Client: Which surface of this Clostridium helix-turn-helix protein does the nanobody cover?

The target sequence is: MLQSQIRKLRMEAGLQPEEAMEKLKISYSFLNKIELGDRRPGRDLIKRMSKVYGCSVDIIYNAIDEGVCQKC

The starting nanobody is: EVQLVESGGGLVQPGGSLRLSCTASGMISGIHRMGWYRQAPGNQRELAATINSNDYENYADSVKGRFTISRDKNTVYLQMNSLKPEDTAVYYCHLSILRSVLNFESYWGQGTQVTVSS

The two are predicted to dock like this:
């Protein structure tokens, strides 16, 4: 089964989807689309993800660019 | 090798205060997140409070406004005020380390008992 890398970062931050949407100031639908690779967050949201998830912006960018992990 | 040293638990009356501390040592480069999870008898272990490498704090709803987490390098402190019997649990220090891209490691302390009882 393919795994969302950005979803993994949220889970490692100890955040349920409901908590993450509140802290990132986005809708559940938008968070879900980002985690499925259907939408790409903008620069300001990436900065918020970096702060909230505790990862560098480079790690956030890489997780978004890889999307749902193909069987790499 | 990673070591976590916890202190600060005990028995207090309702409305009292305790301060927990946890110091990480060893191969701890790449600290991602630290804090406490707690487990009451018969329940699953749950997040109480954490602080990440960007000083972002996360609290369980049940402790917001009463607990304050803070960090000084590799030591975290949990100030627990206005304690309630419902806060009675074993509090486990948790350390998350990001070793490389998406390579997370978790470490747990031995746990410290906090008992709030009249």
């Amino acid at each position: 089964m393919l795994q969302s890398q950005i979803r993994k970062l949220r889970m490692e931050a100890g955040l349920q989807p409901e908590e993450a949407m509140e802290k990132l100031k986005i809708s559940y639908s938008f968070l879900n689309k980002i985690e499925l690779g259907d939408r790409r967050p903008g620069r300001d949201l990436i900065k918020r993800m970096s702060k909230v998830y505790g990862c560098s912006v480079d790690i956030i960018y890489n997780a978004i660019d890889e999307g749902v992990c193909q069987k790499c | 090798e990673v070591q976590l040293v916890e202190s600060g638990g005990g028995l207090v009356q309702p409305g009292g205060s305790l301060r927990l501390s946890c110091t990480a040592s060893g191969m701890i480069s790449g600290i991602h997140r630290m804090g406490w999870y707690r487990q009451a008898p018969g329940n699953q272990r749950e997040l109480a409070a954490t602080i990440n490498s960007n000083d972002y704090e996360n609290y369980a709803d049940s402790v917001k406004g009463r607990f304050t987490i803070s960090r000084d390098k590799n030591t975290v402190y949990l100030q627990m005020n206005s304690l309630k019997p419902e806060d009675t649990a074993v509090y486990y220090c948790h350390l998350s380390i990001l070793r490389s891209v998406l390579n997370f490691e978790s470490y747990w302390g031995q746990g410290t008992q906090v008992t709030v009882s009249s």

Consultant: It covers a mostly helical patch, chiefly target Gln5 to Ala13 and Ser50 to Gly54, where a helix runs into a loop. Numbering is sequential along each chain, not an antibody scheme. All structures and binding effects here are predictions, not measurements, and may be mistaken.

Client: What does F104V do in the nanobody's CDR3?

Consultant: Predicted binding is far weaker. Phe104 rests against target Leu9 and Glu12, whereas the mutant has no reliable bound position. Valine is probably too short to cover that surface.

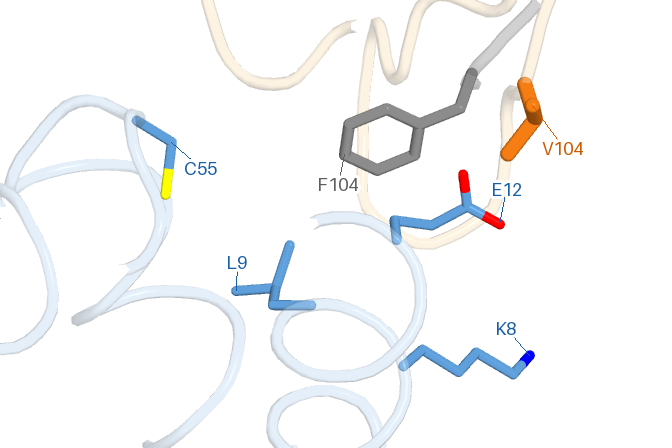
F104V near target Lys8, Leu9 and Glu12, with the old side chain gray, the new one orange and target residues blue. Only one of the repeated predictions is pictured each time, with dashes for its possible hydrogen bonds; the text counts only contacts that most of the models share.

Client: And L102R, in the same loop?

Consultant: It is predicted to be severely damaging. Leu102 lies against target Gln5, Lys8 and Leu9; with arginine, no convincing complex emerges. A positive charge may be unwelcome beside Lys8 and the nonpolar Leu9.

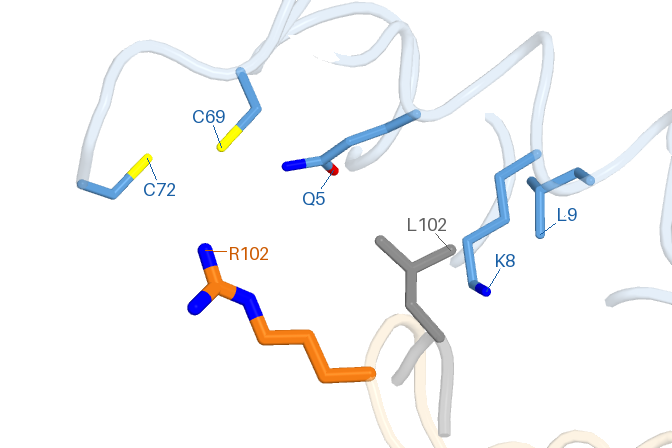
L102R overlaid on the earlier pose, near target Gln5, Lys8 and Leu9.

Client: What about Y56D in CDR2?

Consultant: The modelled interface deteriorates sharply. Tyr56 meets target Lys23, Lys51 and Val52, but the mutant cannot be placed with confidence. Although lysines might attract aspartate, their hydrocarbon stems seem to favor a broad ring.

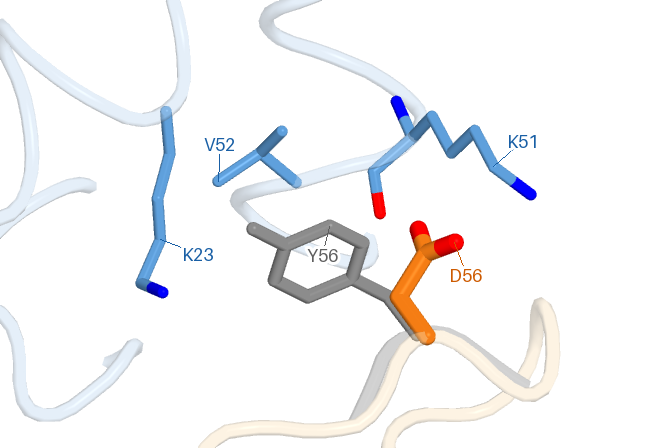
Y56D overlaid on the earlier pose, beside target Lys23, Lys51 and Val52.

Client: How does N54R fare?

Consultant: Predicted binding is stronger, and this mutant becomes the current lead. Asn54 hydrogen-bonds to the backbone of target Ser50. Arg54 also bonds to Ser50, uses its own backbone to bond to Lys51, and lies along target Lys51, Gly54 and Cys55. Its longer reach plausibly helps cover the loop.

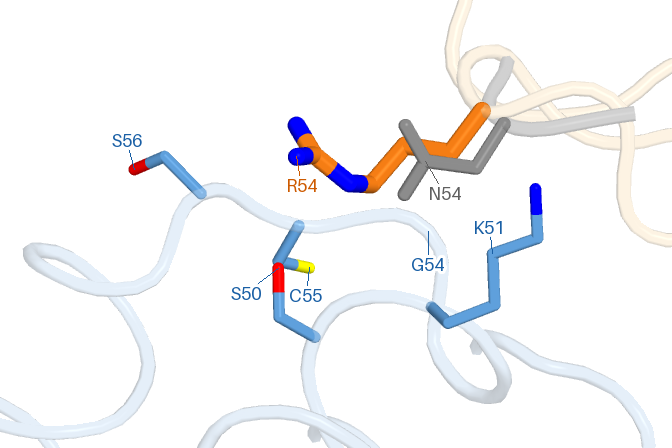
N54R with target Ser50, Lys51, Gly54 and Cys55.

Client: What happens with Y56F?

Consultant: The modelled interface improves, so the substitution joins N54R in the current lead. Phenylalanine touches target Lys23, Lys51 and Val52 just as tyrosine does. The hydroxyl appears dispensable, though the contacts do not explain the gain.

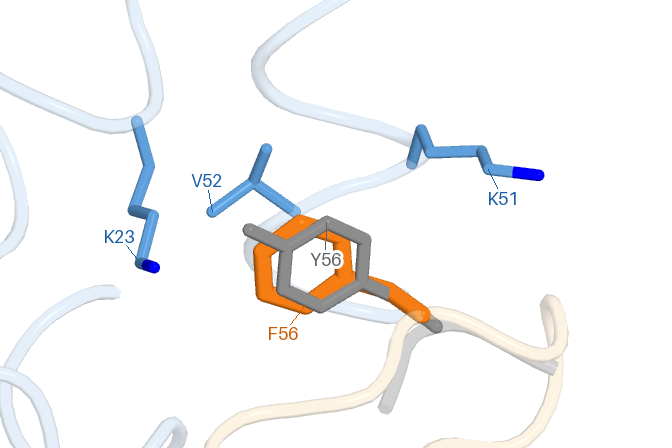
Y56F beside target Lys23, Lys51 and Val52.

Client: And S53Q?

Consultant: Predicted binding is weaker than for the current lead. Glutamine keeps serine's hydrogen bond to the backbone of target Gly54, but binder Arg54 no longer rests on target Cys55. The longer side chain may disturb its neighbor.

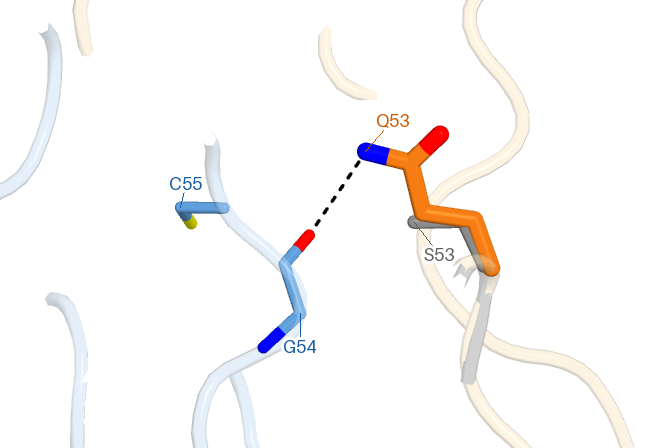
S53Q near target Gly54 and Cys55.

Client: What about S53V?

Consultant: It is predicted to be tolerated, with no clear change, so the current lead keeps serine. Valine trades the hydrogen bond for packing against target Gly54, suggesting that a compact residue can do without that bond.

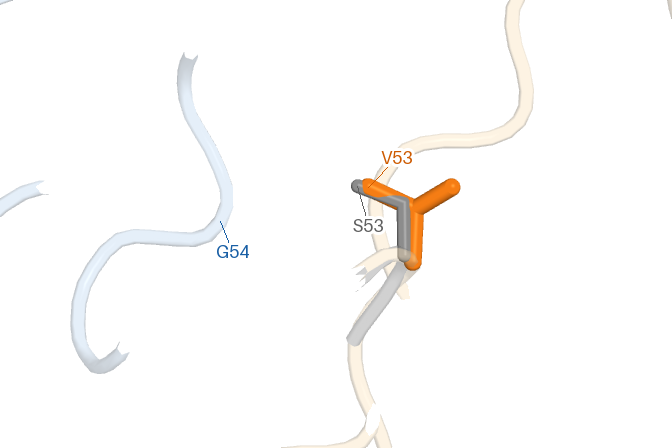
S53V beside target Gly54.

Client: What does V101Y do in CDR3?

Consultant: This substitution is predicted to be advantageous and enters the current lead. Val101 only grazes target Asn62. Tyr101 sits against target Gln5, Ile59 and Asn62, and hydrogen-bonds to Gln5 and the backbones of Asn62 and Ala63. A large ring with a polar tip apparently reaches surface that valine leaves unused.

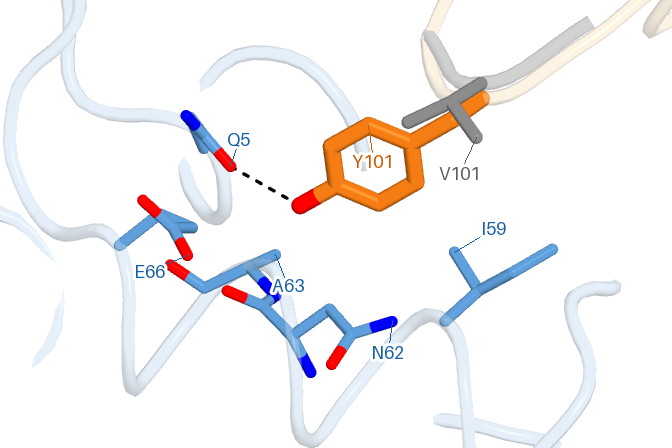
V101Y among target Gln5, Ile59, Asn62 and Ala63.

Client: How about E105G?

Consultant: The modelled interface deteriorates, and Glu105 stays. Neither residue has a lasting contact with the target, so contacts offer no explanation. Glycine might make CDR3 too flexible.

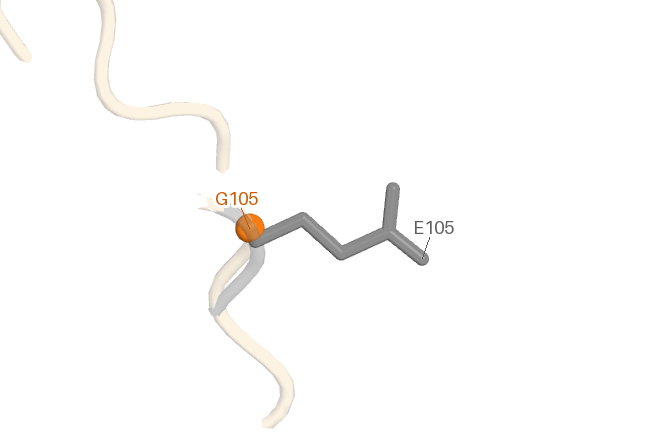
E105G, with no target residue close enough to draw.

Client: What is the effect of R54D?

Consultant: Predicted binding is much weaker. In the current lead, Arg54 spans target Ser50, Lys51 and Gly54 to Ser56, while aspartate merely brushes Ser50, Lys51 and Gly54. Elsewhere, binder Tyr101 exchanges target Gln5 for Glu66. Lost reach, reversed charge or both could be responsible.

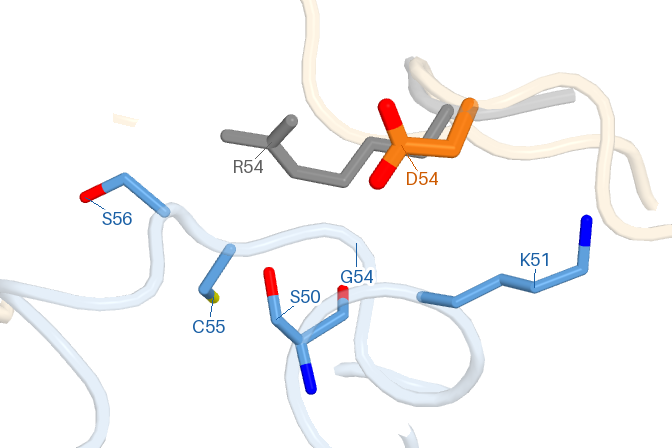
R54D with target Ser50, Lys51, Gly54, Cys55 and Ser56.

Client: And H32N in CDR1?

Consultant: That is predicted to be highly damaging. His32 fits against target Glu12 and Gly54 and hydrogen-bonds to the backbone of target Tyr53. Asparagine only skims Tyr53 to Cys55, and binder Tyr101 loses its hold on target Gln5. The histidine ring seems to bridge the two parts of the site.

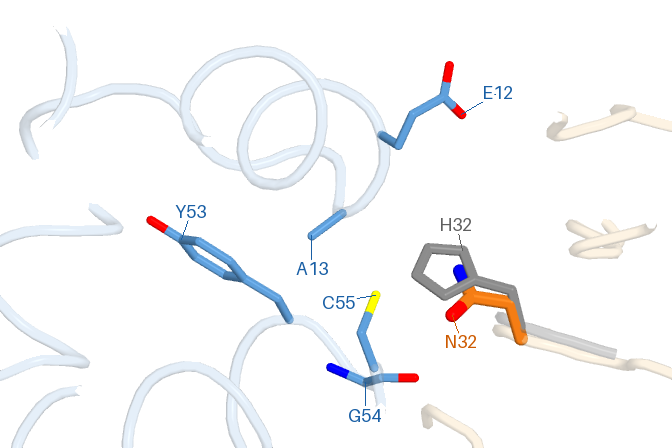
H32N near target Glu12, Tyr53, Gly54 and Cys55.

Client: How does F104L compare with the current lead?

Consultant: Its modelled interface deteriorates greatly. Phenylalanine's contact with target Leu9 and Glu12 gives way to an uncertain placement of the nanobody. Since valine behaves similarly, hydrophobicity alone seems insufficient; the ring's size and flat shape probably matter.

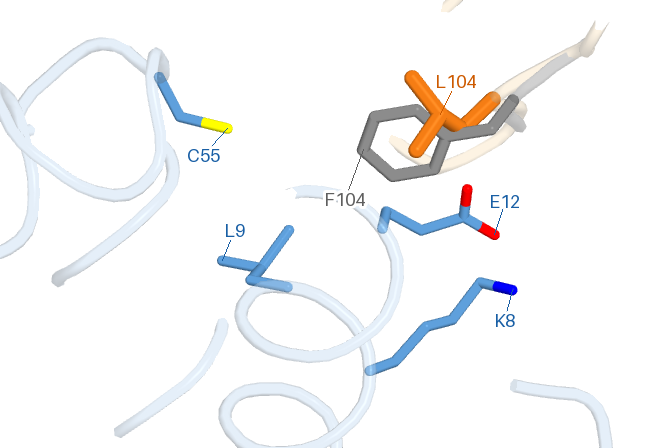
F104L overlaid on the earlier pose, near target Lys8, Leu9 and Glu12.

Client: What about N52S in CDR2?

Consultant: Far weaker binding is predicted. Asn52 hydrogen-bonds to the backbones of target Lys51 and Val52 and rests on Gly54. Serine hardly reaches the target, and binder Ser53 and Arg54 lose their bonds to target Gly54 and Ser50, respectively. Asparagine may therefore position this whole stretch of CDR2.

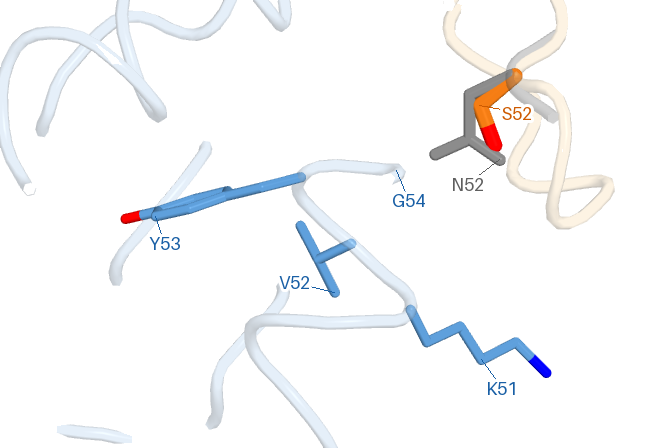
N52S beside target Lys51, Val52 and Gly54.

Client: What follows from L102Y?

Consultant: The modelled interface deteriorates badly. Of leucine's target partners, Gln5, Lys8 and Leu9, tyrosine keeps only Gln5. The nanobody shifts, and its Tyr101 loses hydrogen bonds to target Gln5 and Asn62. Together with the arginine mutant, this suggests a spot unsuited to larger, more polar residues.

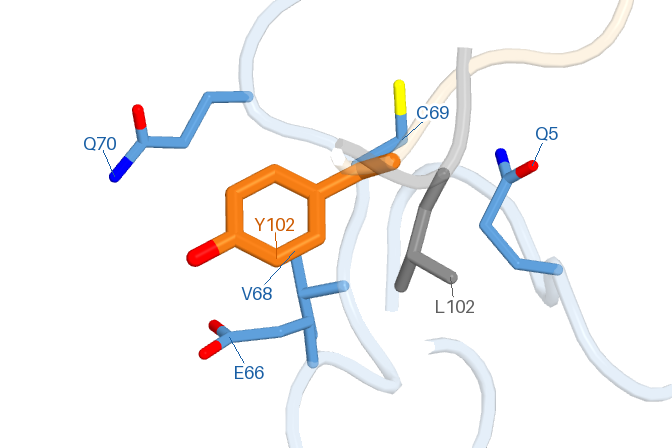
L102Y with the old binder overlaid on the new pose, near target Gln5, Glu66 and Cys69.

Client: And N52D?

Consultant: It is predicted to be very damaging, leaving no dependable bound arrangement. Aspartate matches asparagine in size but lacks its amide hydrogen-bond donor, which is probably what engages the backbone carbonyls of target Lys51 and Val52.

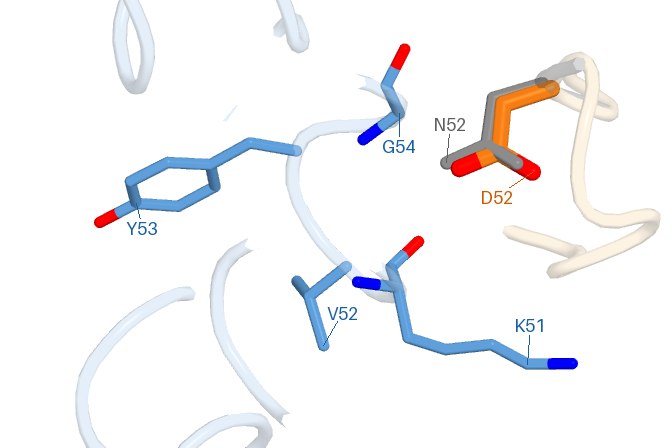
N52D overlaid on the earlier pose, beside target Lys51, Val52 and Gly54.

Client: How does S53Y fare?

Consultant: Predicted binding is much weaker. Serine bonds to the backbone of target Gly54, whereas the tyrosine mutant finds no trustworthy fit. With valine tolerated and glutamine unfavorable, limited room is a reasonable inference.

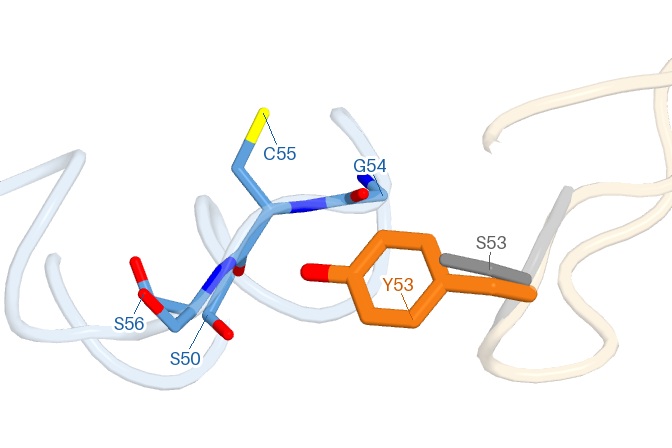
S53Y overlaid on the earlier pose, near target Ser50, Gly54, Cys55 and Ser56.

Client: Which design comes out best overall?

Consultant: The one carrying N54R, Y56F and V101Y. Its predicted binding is far stronger than the starting nanobody's, and its interface is modelled with confidence.

Its sequence is: EVQLVESGGGLVQPGGSLRLSCTASGMISGIHRMGWYRQAPGNQRELAATINSRDFENYADSVKGRFTISRDKNTVYLQMNSLKPEDTAVYYCHLSILRSYLNFESYWGQGTQVTVSS

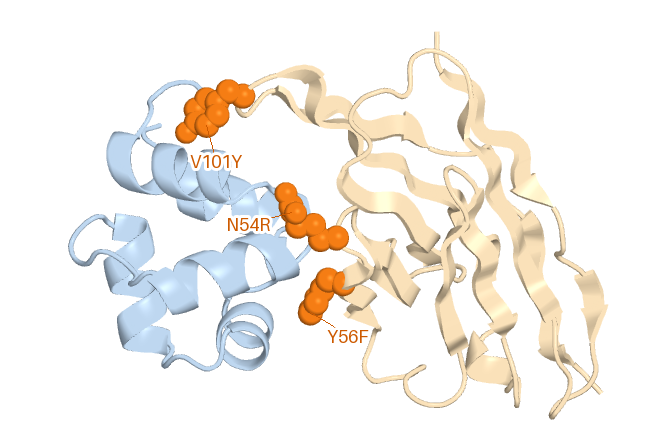
The final complex, with the target pale blue, the binder pale orange and the N54R, Y56F and V101Y side chains as orange spheres.

Client: So what does this target want from a binder?

Consultant: The predictions favor hydrogen bonds to its exposed backbone, flanked by closely fitting side chains. Around the target's helix end and loop, that means binder His32 as a bridge, the amide of Asn52, a compact residue at 53, a long arginine at 54 and an aromatic ring at 56, preferably phenylalanine. Binder Arg33 also bonds to the backbone of target Glu12 and Ala13, though no mutant tests it. In CDR3, they favor tyrosine at 101 for packing and hydrogen bonds, leucine at 102 and phenylalanine at 104 against the helix bearing target Leu9.

They argue against aspartate at binder positions 52, 54 or 56, smaller side chains at 32, 52 or 104, long or bulky replacements at 53 or 102, and glycine at 105.